The target is a bacterial ArsR family transcriptional regulator.

Target sequence: MFDYHKTMETVELAKIFKALSNEQRLNLFKMLYQWNSEAEGEEYVCYDGVDRCFTKACCSLPLSRSTVSHHFKELQNAGLITVTRSGQCFCCKINQDAVQAIRDFLKAL

Starting minibinder sequence: SEETEKLAKEALKIAKKILKEIENEESINDSDGELELLLVMALAAVAAAATGSEEAKELFKKAKKKLS

Folding the sequences together gives this model.
């Protein structure tokens, strides 16, 4: 009997893997991951009233705004990112618990 | 089942591309992300589970070895 508190349910992992099985969405997730780790040293939370991750992604990827928005929603629905409101900003953060669950599951294989 | 095979093919394609990019930058130290190797492992696992592909299983093992 395995402890699922740290490894997540199989259904949740399947949603994550399905979300990552799209090249455009995977590349977006990689970019968000890198940007989020660069911002974590201090609460470099966006204060511009616009989600800086979304704006930055639109400027960095050869994708329409609606396509980038769709991919953000898919990543959020899979639990790979969280979006929170801080004042007039939307802050996008990597869900580190989800990443750790993926890491634990894959290393146990 | 047809949807599952399409997912597996896409996952394997992406995993192979990422690992090839990692290997092409082999002269770069370990500033490559643990994340990229984990993503290769995840995608290869999807492909192996869906189809039993030996190629996917080997890709998973290769990425896991690089991660350790």
């Amino acid at each position: 009997m395995f402890d699922y508190h740290k490894t997540m349910e199989t259904v949740e992992l399947a949603k994550i893997f399905k979300a990552l099985s799209n090249e455009q969405r995977l590349n977006l997730f990689k970019m968000l991951y890198q940007w989020n780790s660069e911002a974590e040293g201090e609460e470099y939370v966006c204060y511009d009233g616009v989600d800086r991750c979304f704006t930055k992604a639109c400027c960095s990827l050869p994708l329409s705004r609606s396509t980038v928005s769709h991919h953000f929603k898919e990543l959020q629905n899979a639990g790979l990112i969280t979006v929170t409101r801080s004042g007039q900003c939307f802050c996008c953060k990597i869900n580190q618990d989800a990443v750790q669950a993926i890491r634990d599951f894959l290393k146990a294989l | 089942s047809e949807e599952t095979e399409k997912l597996a093919k896409e996952a394997l394609k992406i995993a192979k591309k990422i690992l090839k990019e990692i290997e092409n930058e082999e002269s770069i130290n370990d500033s490559d992300g643990e994340l990229e190797l984990l993503l290769v492992m995840a995608l290869a696992a999807v492909a192996a589970a869906a189809t039993g592909s030996e190629e996917a299983k080997e890709l998973f093992k290769k990425a896991k070895k690089k991660l350790s």

All structures and binding effects described here were computed, not measured.

## Step 1

According to the prediction, the swaps L7->T + S31->E + A42->V made the binder better at holding the target. On binder helix 2, V42 kept alanine's contact with target F17 but left L106, while neighboring L43 reached target L26. Valine may have filled this hydrophobic patch more snugly, though its contribution was not isolated. On helix 1, T7 only grazed target S21, where leucine had rested against both K18 and S21, and E31 made no lasting contact. This design became the reference, the basis for further swaps.

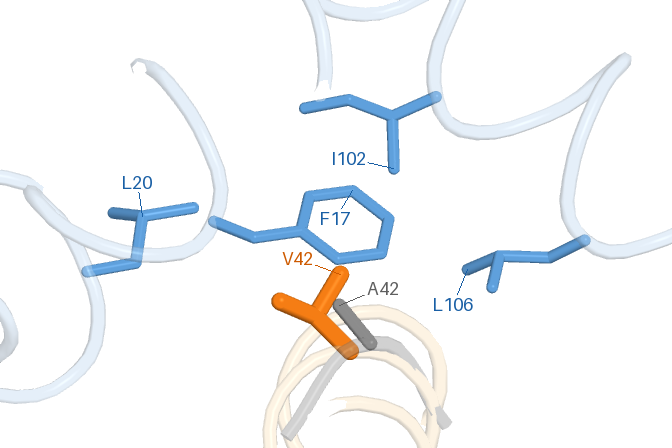
A42->V beside target F17, L20, I102 and L106, with the old side chain gray, the new one orange and target residues blue. The close-ups each come from a single predicted structure, whose polar contacts are dashed; some don't hold up in repeat predictions, and the text doesn't count them.

## Step 2

Compared with the reference, the binder carrying L43->F + V46->M + K64->E showed a large loss of predicted affinity. No reliable bound arrangement emerged. On helix 2, L43 had fitted against target S21 and L26, and V46 against F17, so larger side chains may have crowded the interface. On helix 3, glutamate could not donate the hydrogen bonds that K64 had made to the target backbone at K107 and L109.

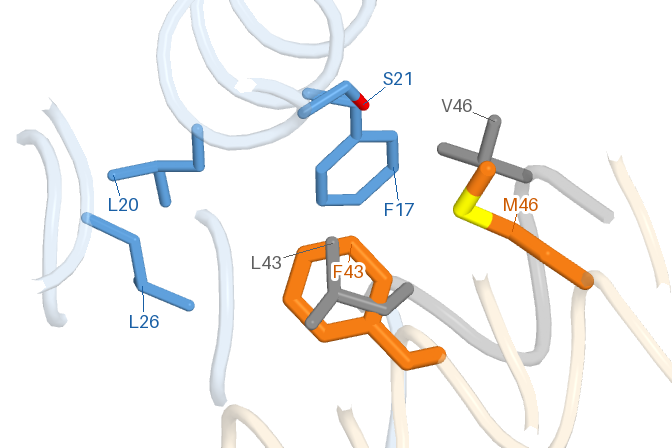
L43->F + V46->M near target F17, L20, S21 and L26.

## Step 3

The binder bearing I14->N + E34->R + M41->I was predicted to stick far worse than the reference. Its placement was uncertain. Binder E34 had formed a salt bridge with target R103, which arginine would be expected to repel. I14 had lain against target N22 and E23, and M41 against L106, so any of the swaps could have contributed.

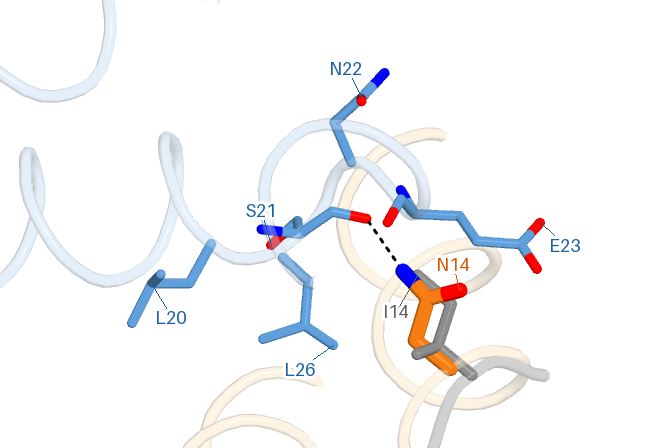
I14->N near target S21, N22, E23 and L26.

## Step 4

For modelled binding, K17->N + M41->F + V46->H was strongly detrimental. Asparagine removed the charge behind the salt bridge from binder K17, on helix 1, to target E23. The other swaps put rigid rings where methionine had met target L106 and valine had met F17. Poor fit was plausible, but no dependable complex was available to confirm it.

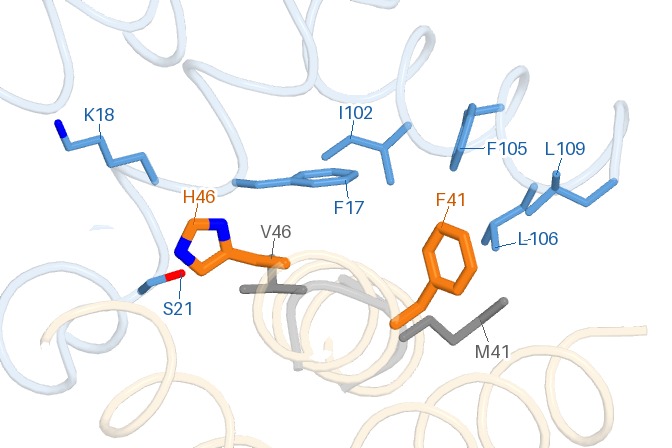
M41->F + V46->H near target F17, I102, F105 and L106.

## Step 5

The binder was altered by E10->K + E36->N + V46->I. Its predicted grip was greatly loosened, and no clear binding mode remained. Lysine might have eased the repulsion between binder E10 and target E23. However, asparagine gave up the charge that paired E36 with target K30, and isoleucine added bulk beside target F17.

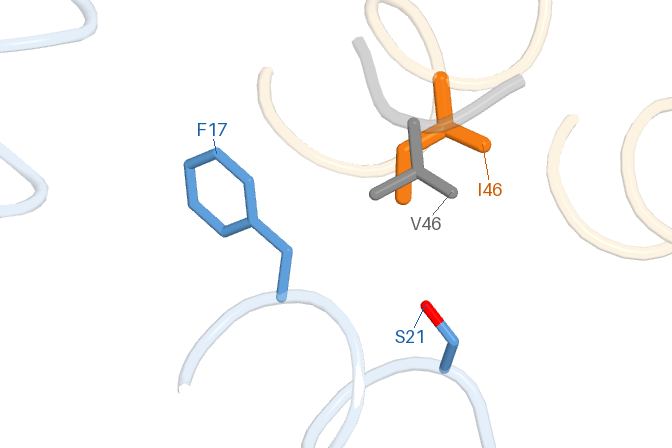
V46->I beside target F17 and S21.

## Step 6

With T7->N + I14->R + L39->Q, the binder's predicted engagement was severely impaired. The complex could not be modelled with confidence. L39, on helix 2, had nestled among target L20, L26 and K30, where a polar amide would probably be costly to bury. Arginine also replaced the compact I14 beside target N22 and E23, whereas T7 had little contact to lose.

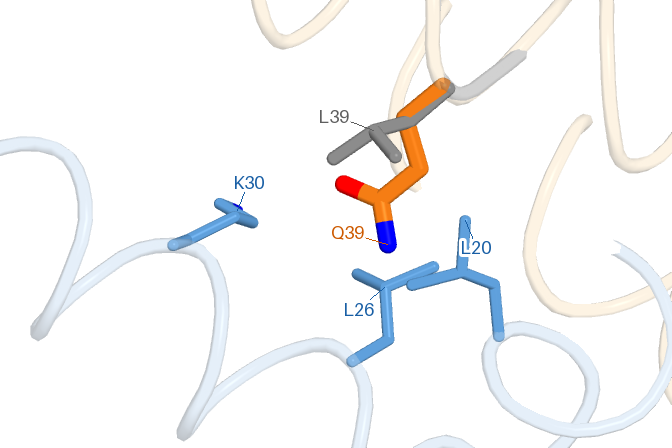
L39->Q near target L20, L26 and K30, with the variant laid onto the earlier design's pose.

## Step 7

According to the prediction, E10->Q + D32->M + A47->S made the binder better at holding the target. On helix 2, D32 had only brushed target Q34, but M32 lay against both Y33 and Q34, as suits a flexible nonpolar chain beside an aromatic ring. Q10 removed a negative charge near target E23. Either could explain the gain, while position 47 had no persistent contact before or after. All these swaps entered the reference.

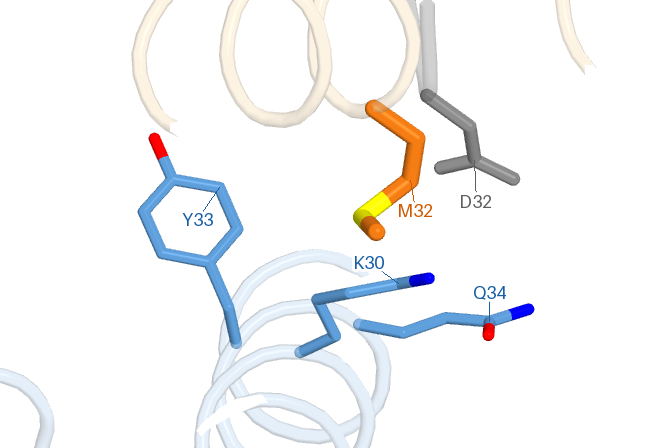
D32->M beside target K30, Y33 and Q34.

## Step 8

Compared with the reference, the binder carrying E36->R + M41->Y + A45->E showed a steep loss of computed affinity. No convincing complex formed in the model. Each helix 2 swap had a plausible cost: R36 put a like charge opposite target K30, Y41 brought a bulky ring toward L106, and E45 placed a charge where alanine had skimmed hydrophobic F17.

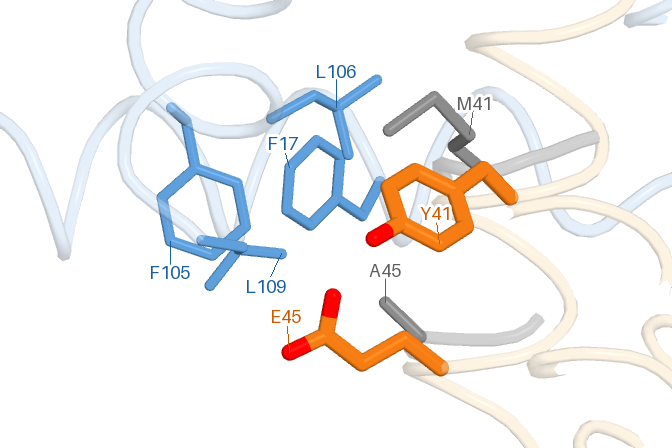
A45->E + M41->Y near target F17, F105, L106 and L109.

## Step 9

The binder bearing E31->S + L35->I + V42->A was predicted to stick far worse than the reference. V42, which by now touched both target F17 and L20, kept only F17 as alanine. Binder L43 also lost target L26, and F60 lost L106, suggesting a less well filled hydrophobic center. I35 stayed on target Y33 and traded K30 for F29, while S31 grazed Y33 and S37 as glutamate had.

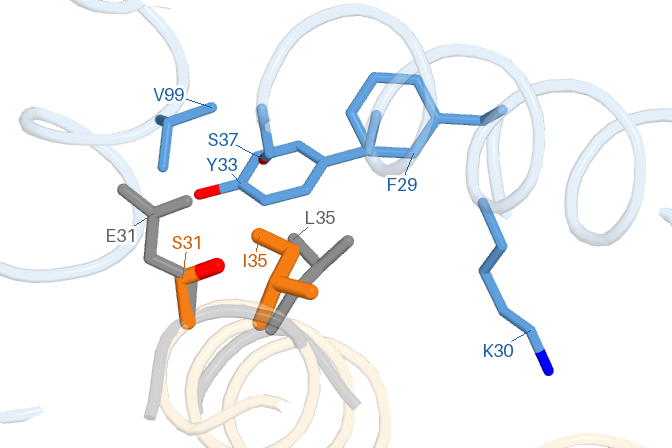
L35->I + E31->S near target F29, K30, Y33 and S37.

## Step 10

For predicted binding, L35->I + E36->D was roughly neutral, and the reference was retained. I35 held target Y33 but left K30. The shorter D36 no longer lay against K30 but preserved the salt bridge, suggesting that charge mattered more than length. Binder E31 gained a hydrogen bond to target Y33. Since isoleucine was tolerated here, the other swaps became likelier causes of the loss in step 9.

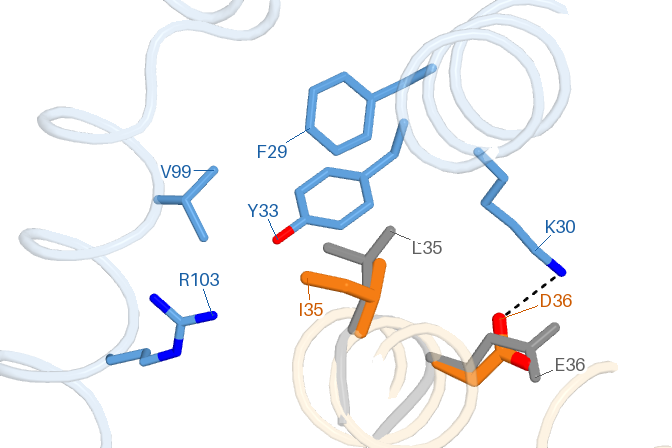
L35->I + E36->D near target F29, K30 and Y33.

## Step 11

The binder was altered by I14->T + F60->Y. Its predicted grip was thereby tightened, and both swaps were carried forward. On helix 3, Y60 preserved the ring's contacts with target L106 and L109 and added a hydrogen bond to the L106 backbone, a plausible use of its hydroxyl. T14 stayed against target E23, offering a small polar group to that charged neighbor. Binder I28 also reached target Q34, while L35 lost K30. The swaps' separate effects were unresolved.

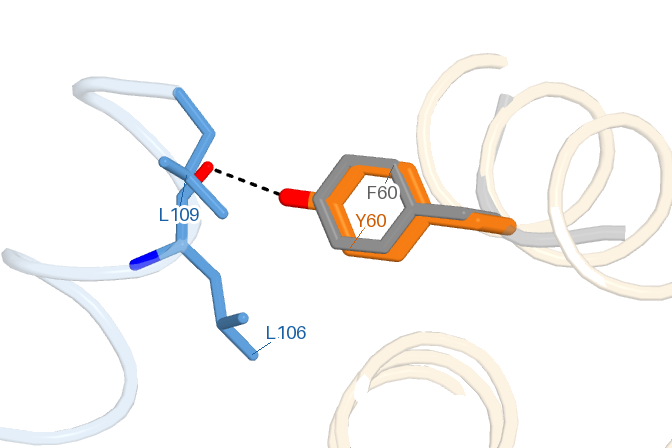
F60->Y beside target L106 and L109.

## Step 12

With M32->T + L39->Y, the binder's expected engagement was badly impaired. No trustworthy placement was found. Threonine probably lacked methionine's reach across target Y33 and Q34, and tyrosine may have been too large for leucine's niche among target L20, L26 and K30.

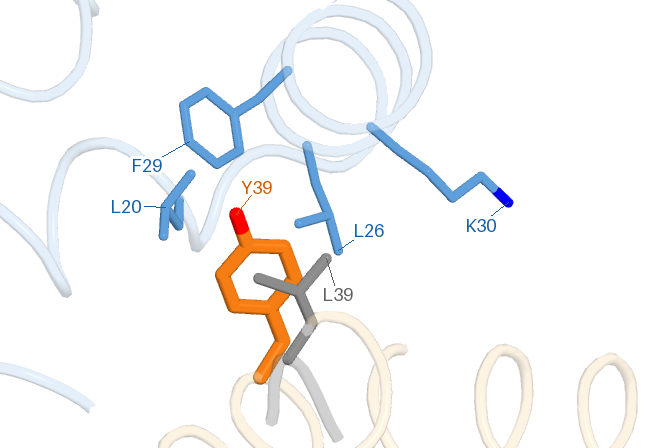
L39->Y near target L20, L26, F29 and K30.

## Step 13

According to the prediction, K17->E + V42->R + L43->M made the binder much worse at holding the target. The bound arrangement became uncertain. E17 would repel target E23, lysine's former partner, and R42 would force a long, charged chain into the hydrophobic patch at target F17 and L20. These changes obscured the effect of the milder M43 near target S21 and L26.

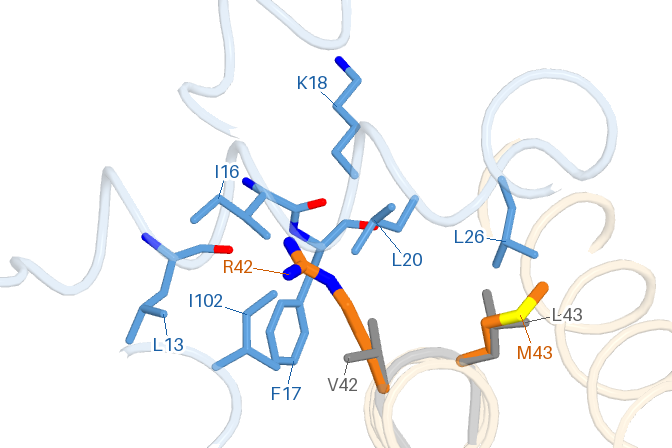
V42->R + L43->M near target F17, L20, L26 and I102, with the variant laid onto the earlier design's pose.

## Step 14

Compared with the reference, the binder carrying T14->K + M32->H + L39->F showed a large loss of predicted affinity. It had no well-defined position on the target. Like tyrosine, F39 may have overfilled the site at target L20 and L26, suggesting that hydrophobicity alone was insufficient. H32 replaced the methionine on target Y33 and Q34, and any attraction between K14 and target E23 failed to compensate.

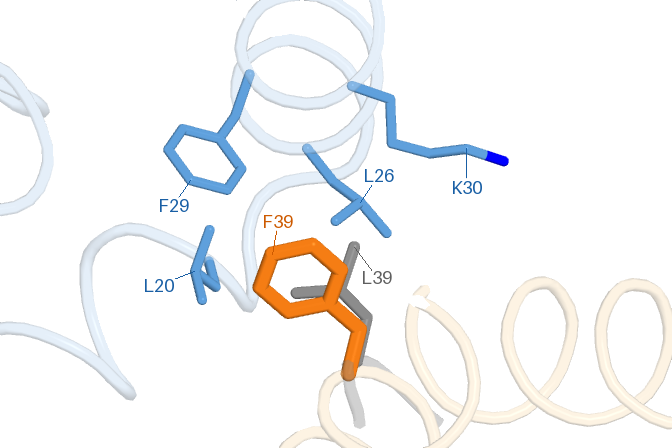
L39->F near target L20, L26, F29 and K30.

## Step 15

The binder bearing M32->L + L35->Y + V42->L was predicted to stick far worse than the reference. No credible complex emerged. The new side chains were all largely hydrophobic, so shape was the likelier problem: positions 32 and 35 had both leaned on target Y33, and leucine needed more room than valine beside target F17 and L20.

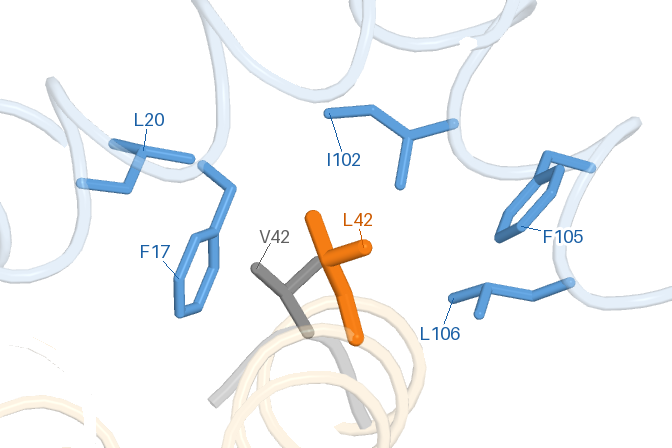
V42->L near target F17, L20, I102 and L106.

## Step 16

For computed binding, I28->H + V42->I + K64->Y was strongly detrimental. In the binder's loop, H28 kept target Q34 and added a hydrogen bond to it. Y64 lay against target K107 and moved its backbone hydrogen bond there from L109. I42 kept target F17 and reached I102 and L106, but lost L20. Binder L39 also lost L20, while T14 left target E23 and Y60 no longer lay against L106. The new contacts apparently did not make up for this disturbed fit.

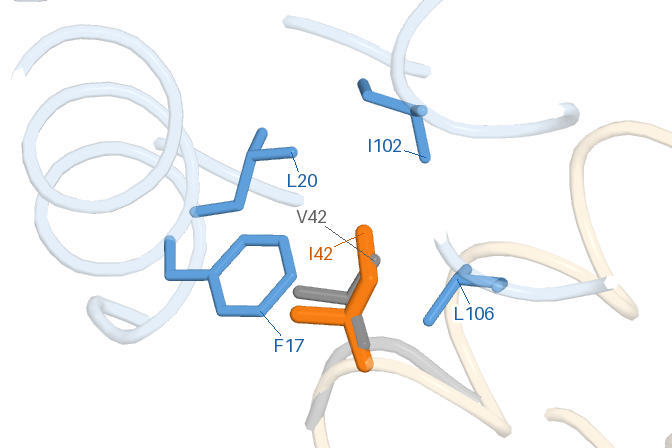
V42->I near target F17, L20, I102 and L106.

## Step 17

The binder was altered by K17->R + E31->K + L43->M. Its predicted grip was greatly loosened, leaving no reliable model of the complex. R17 kept the charge needed to pair with target E23, K31 reversed a charge beside target Y33, and M43 again replaced the leucine on target S21 and L26. The earlier contacts did not clearly explain so large a loss.

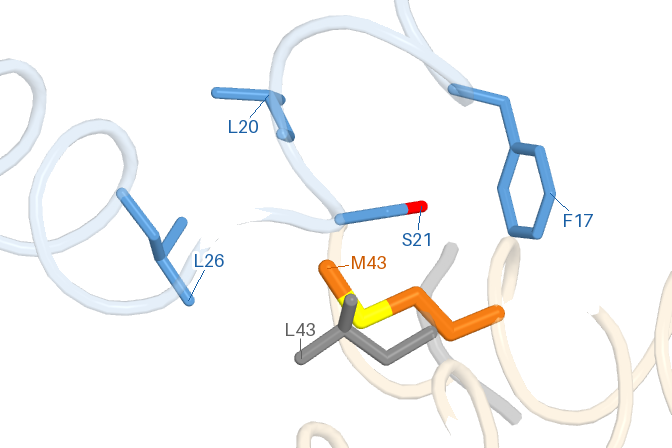
L43->M near target F17, L20, S21 and L26.

## Step 18

With I18->P + I28->V + V42->A, the binder's predicted engagement was impaired. The binder shifted on the target. A42 kept target F17 but exchanged L20 for L106, and L39 lost target L20 and K30, again suggesting that alanine underfilled the site. V28 no longer reached target Q34. P18 grazed target L26 as isoleucine had, although proline could have strained helix 1.

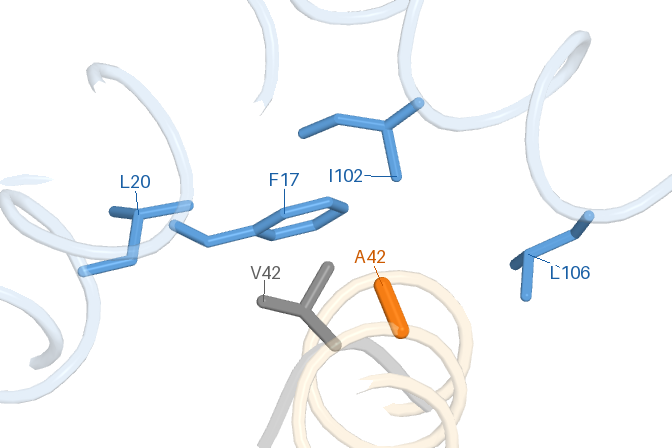
V42->A near target F17, L20, I102 and L106.

## Step 19

According to the prediction, M32->L + E34->W made the binder much worse at holding the target. Its placement was again doubtful. Branched leucine may have followed target Y33 and Q34 less well than methionine. Binder E34 no longer had a stable partner, so lost contacts could not explain any cost of tryptophan, though its bulk might.

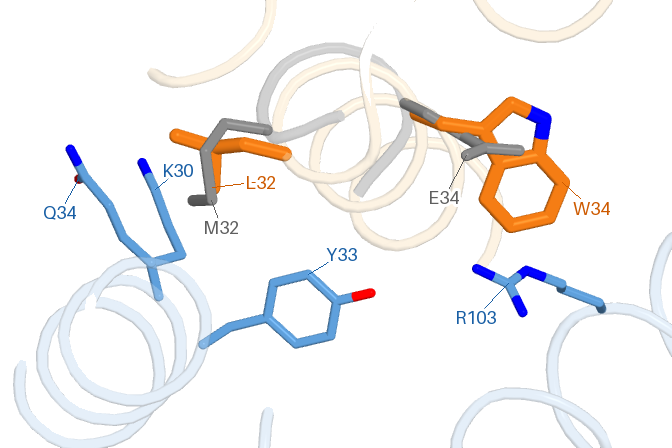
M32->L + E34->W near target K30, Y33, Q34 and R103.

## What the target favored

The best design came from step 11 and carried L7->T + E10->Q + I14->T + S31->E + D32->M + A42->V + A47->S + F60->Y. Its interface was modelled with confidence, and it was predicted to bind far better than the starting binder.

Final sequence: SEETEKTAKQALKTAKKILKEIENEESINDEMGELELLLVMVLAAVSAAATGSEEAKELYKKAKKKLS

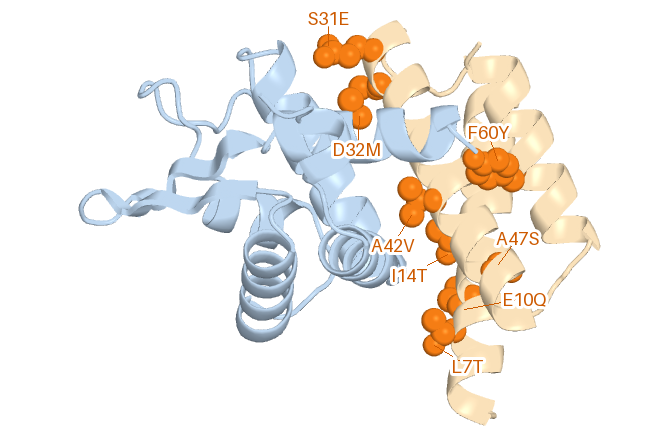
The final complex, with the target pale blue, the binder pale orange and side chains that differ from the start shown as orange spheres.

Because swaps always came in groups, preferences at individual positions remained inferences. The predictions favored a closely fitted aliphatic face on binder helix 2: L39 against target L20, L26 and K30, V42 against F17 and L20, L43 against S21 and L26, V46 against F17, and L38 and M41 against L106. Size appeared especially important at binder position 42, where variants with either smaller or larger side chains than valine fared worse.

Around this center, the predictions favored flexible M32 and aliphatic L35 or I35 on target Y33, an acid at binder position 36 for target K30, and Y60 and K64 as hydrogen bond donors to the target's C-terminal backbone. Facing target E23, they favored neutral Q10, compact T14 and positive K17 on the binder. They argued against aromatic rings, extra bulk or polar groups in the central aliphatic face, and against like charges opposite target E23 and K30.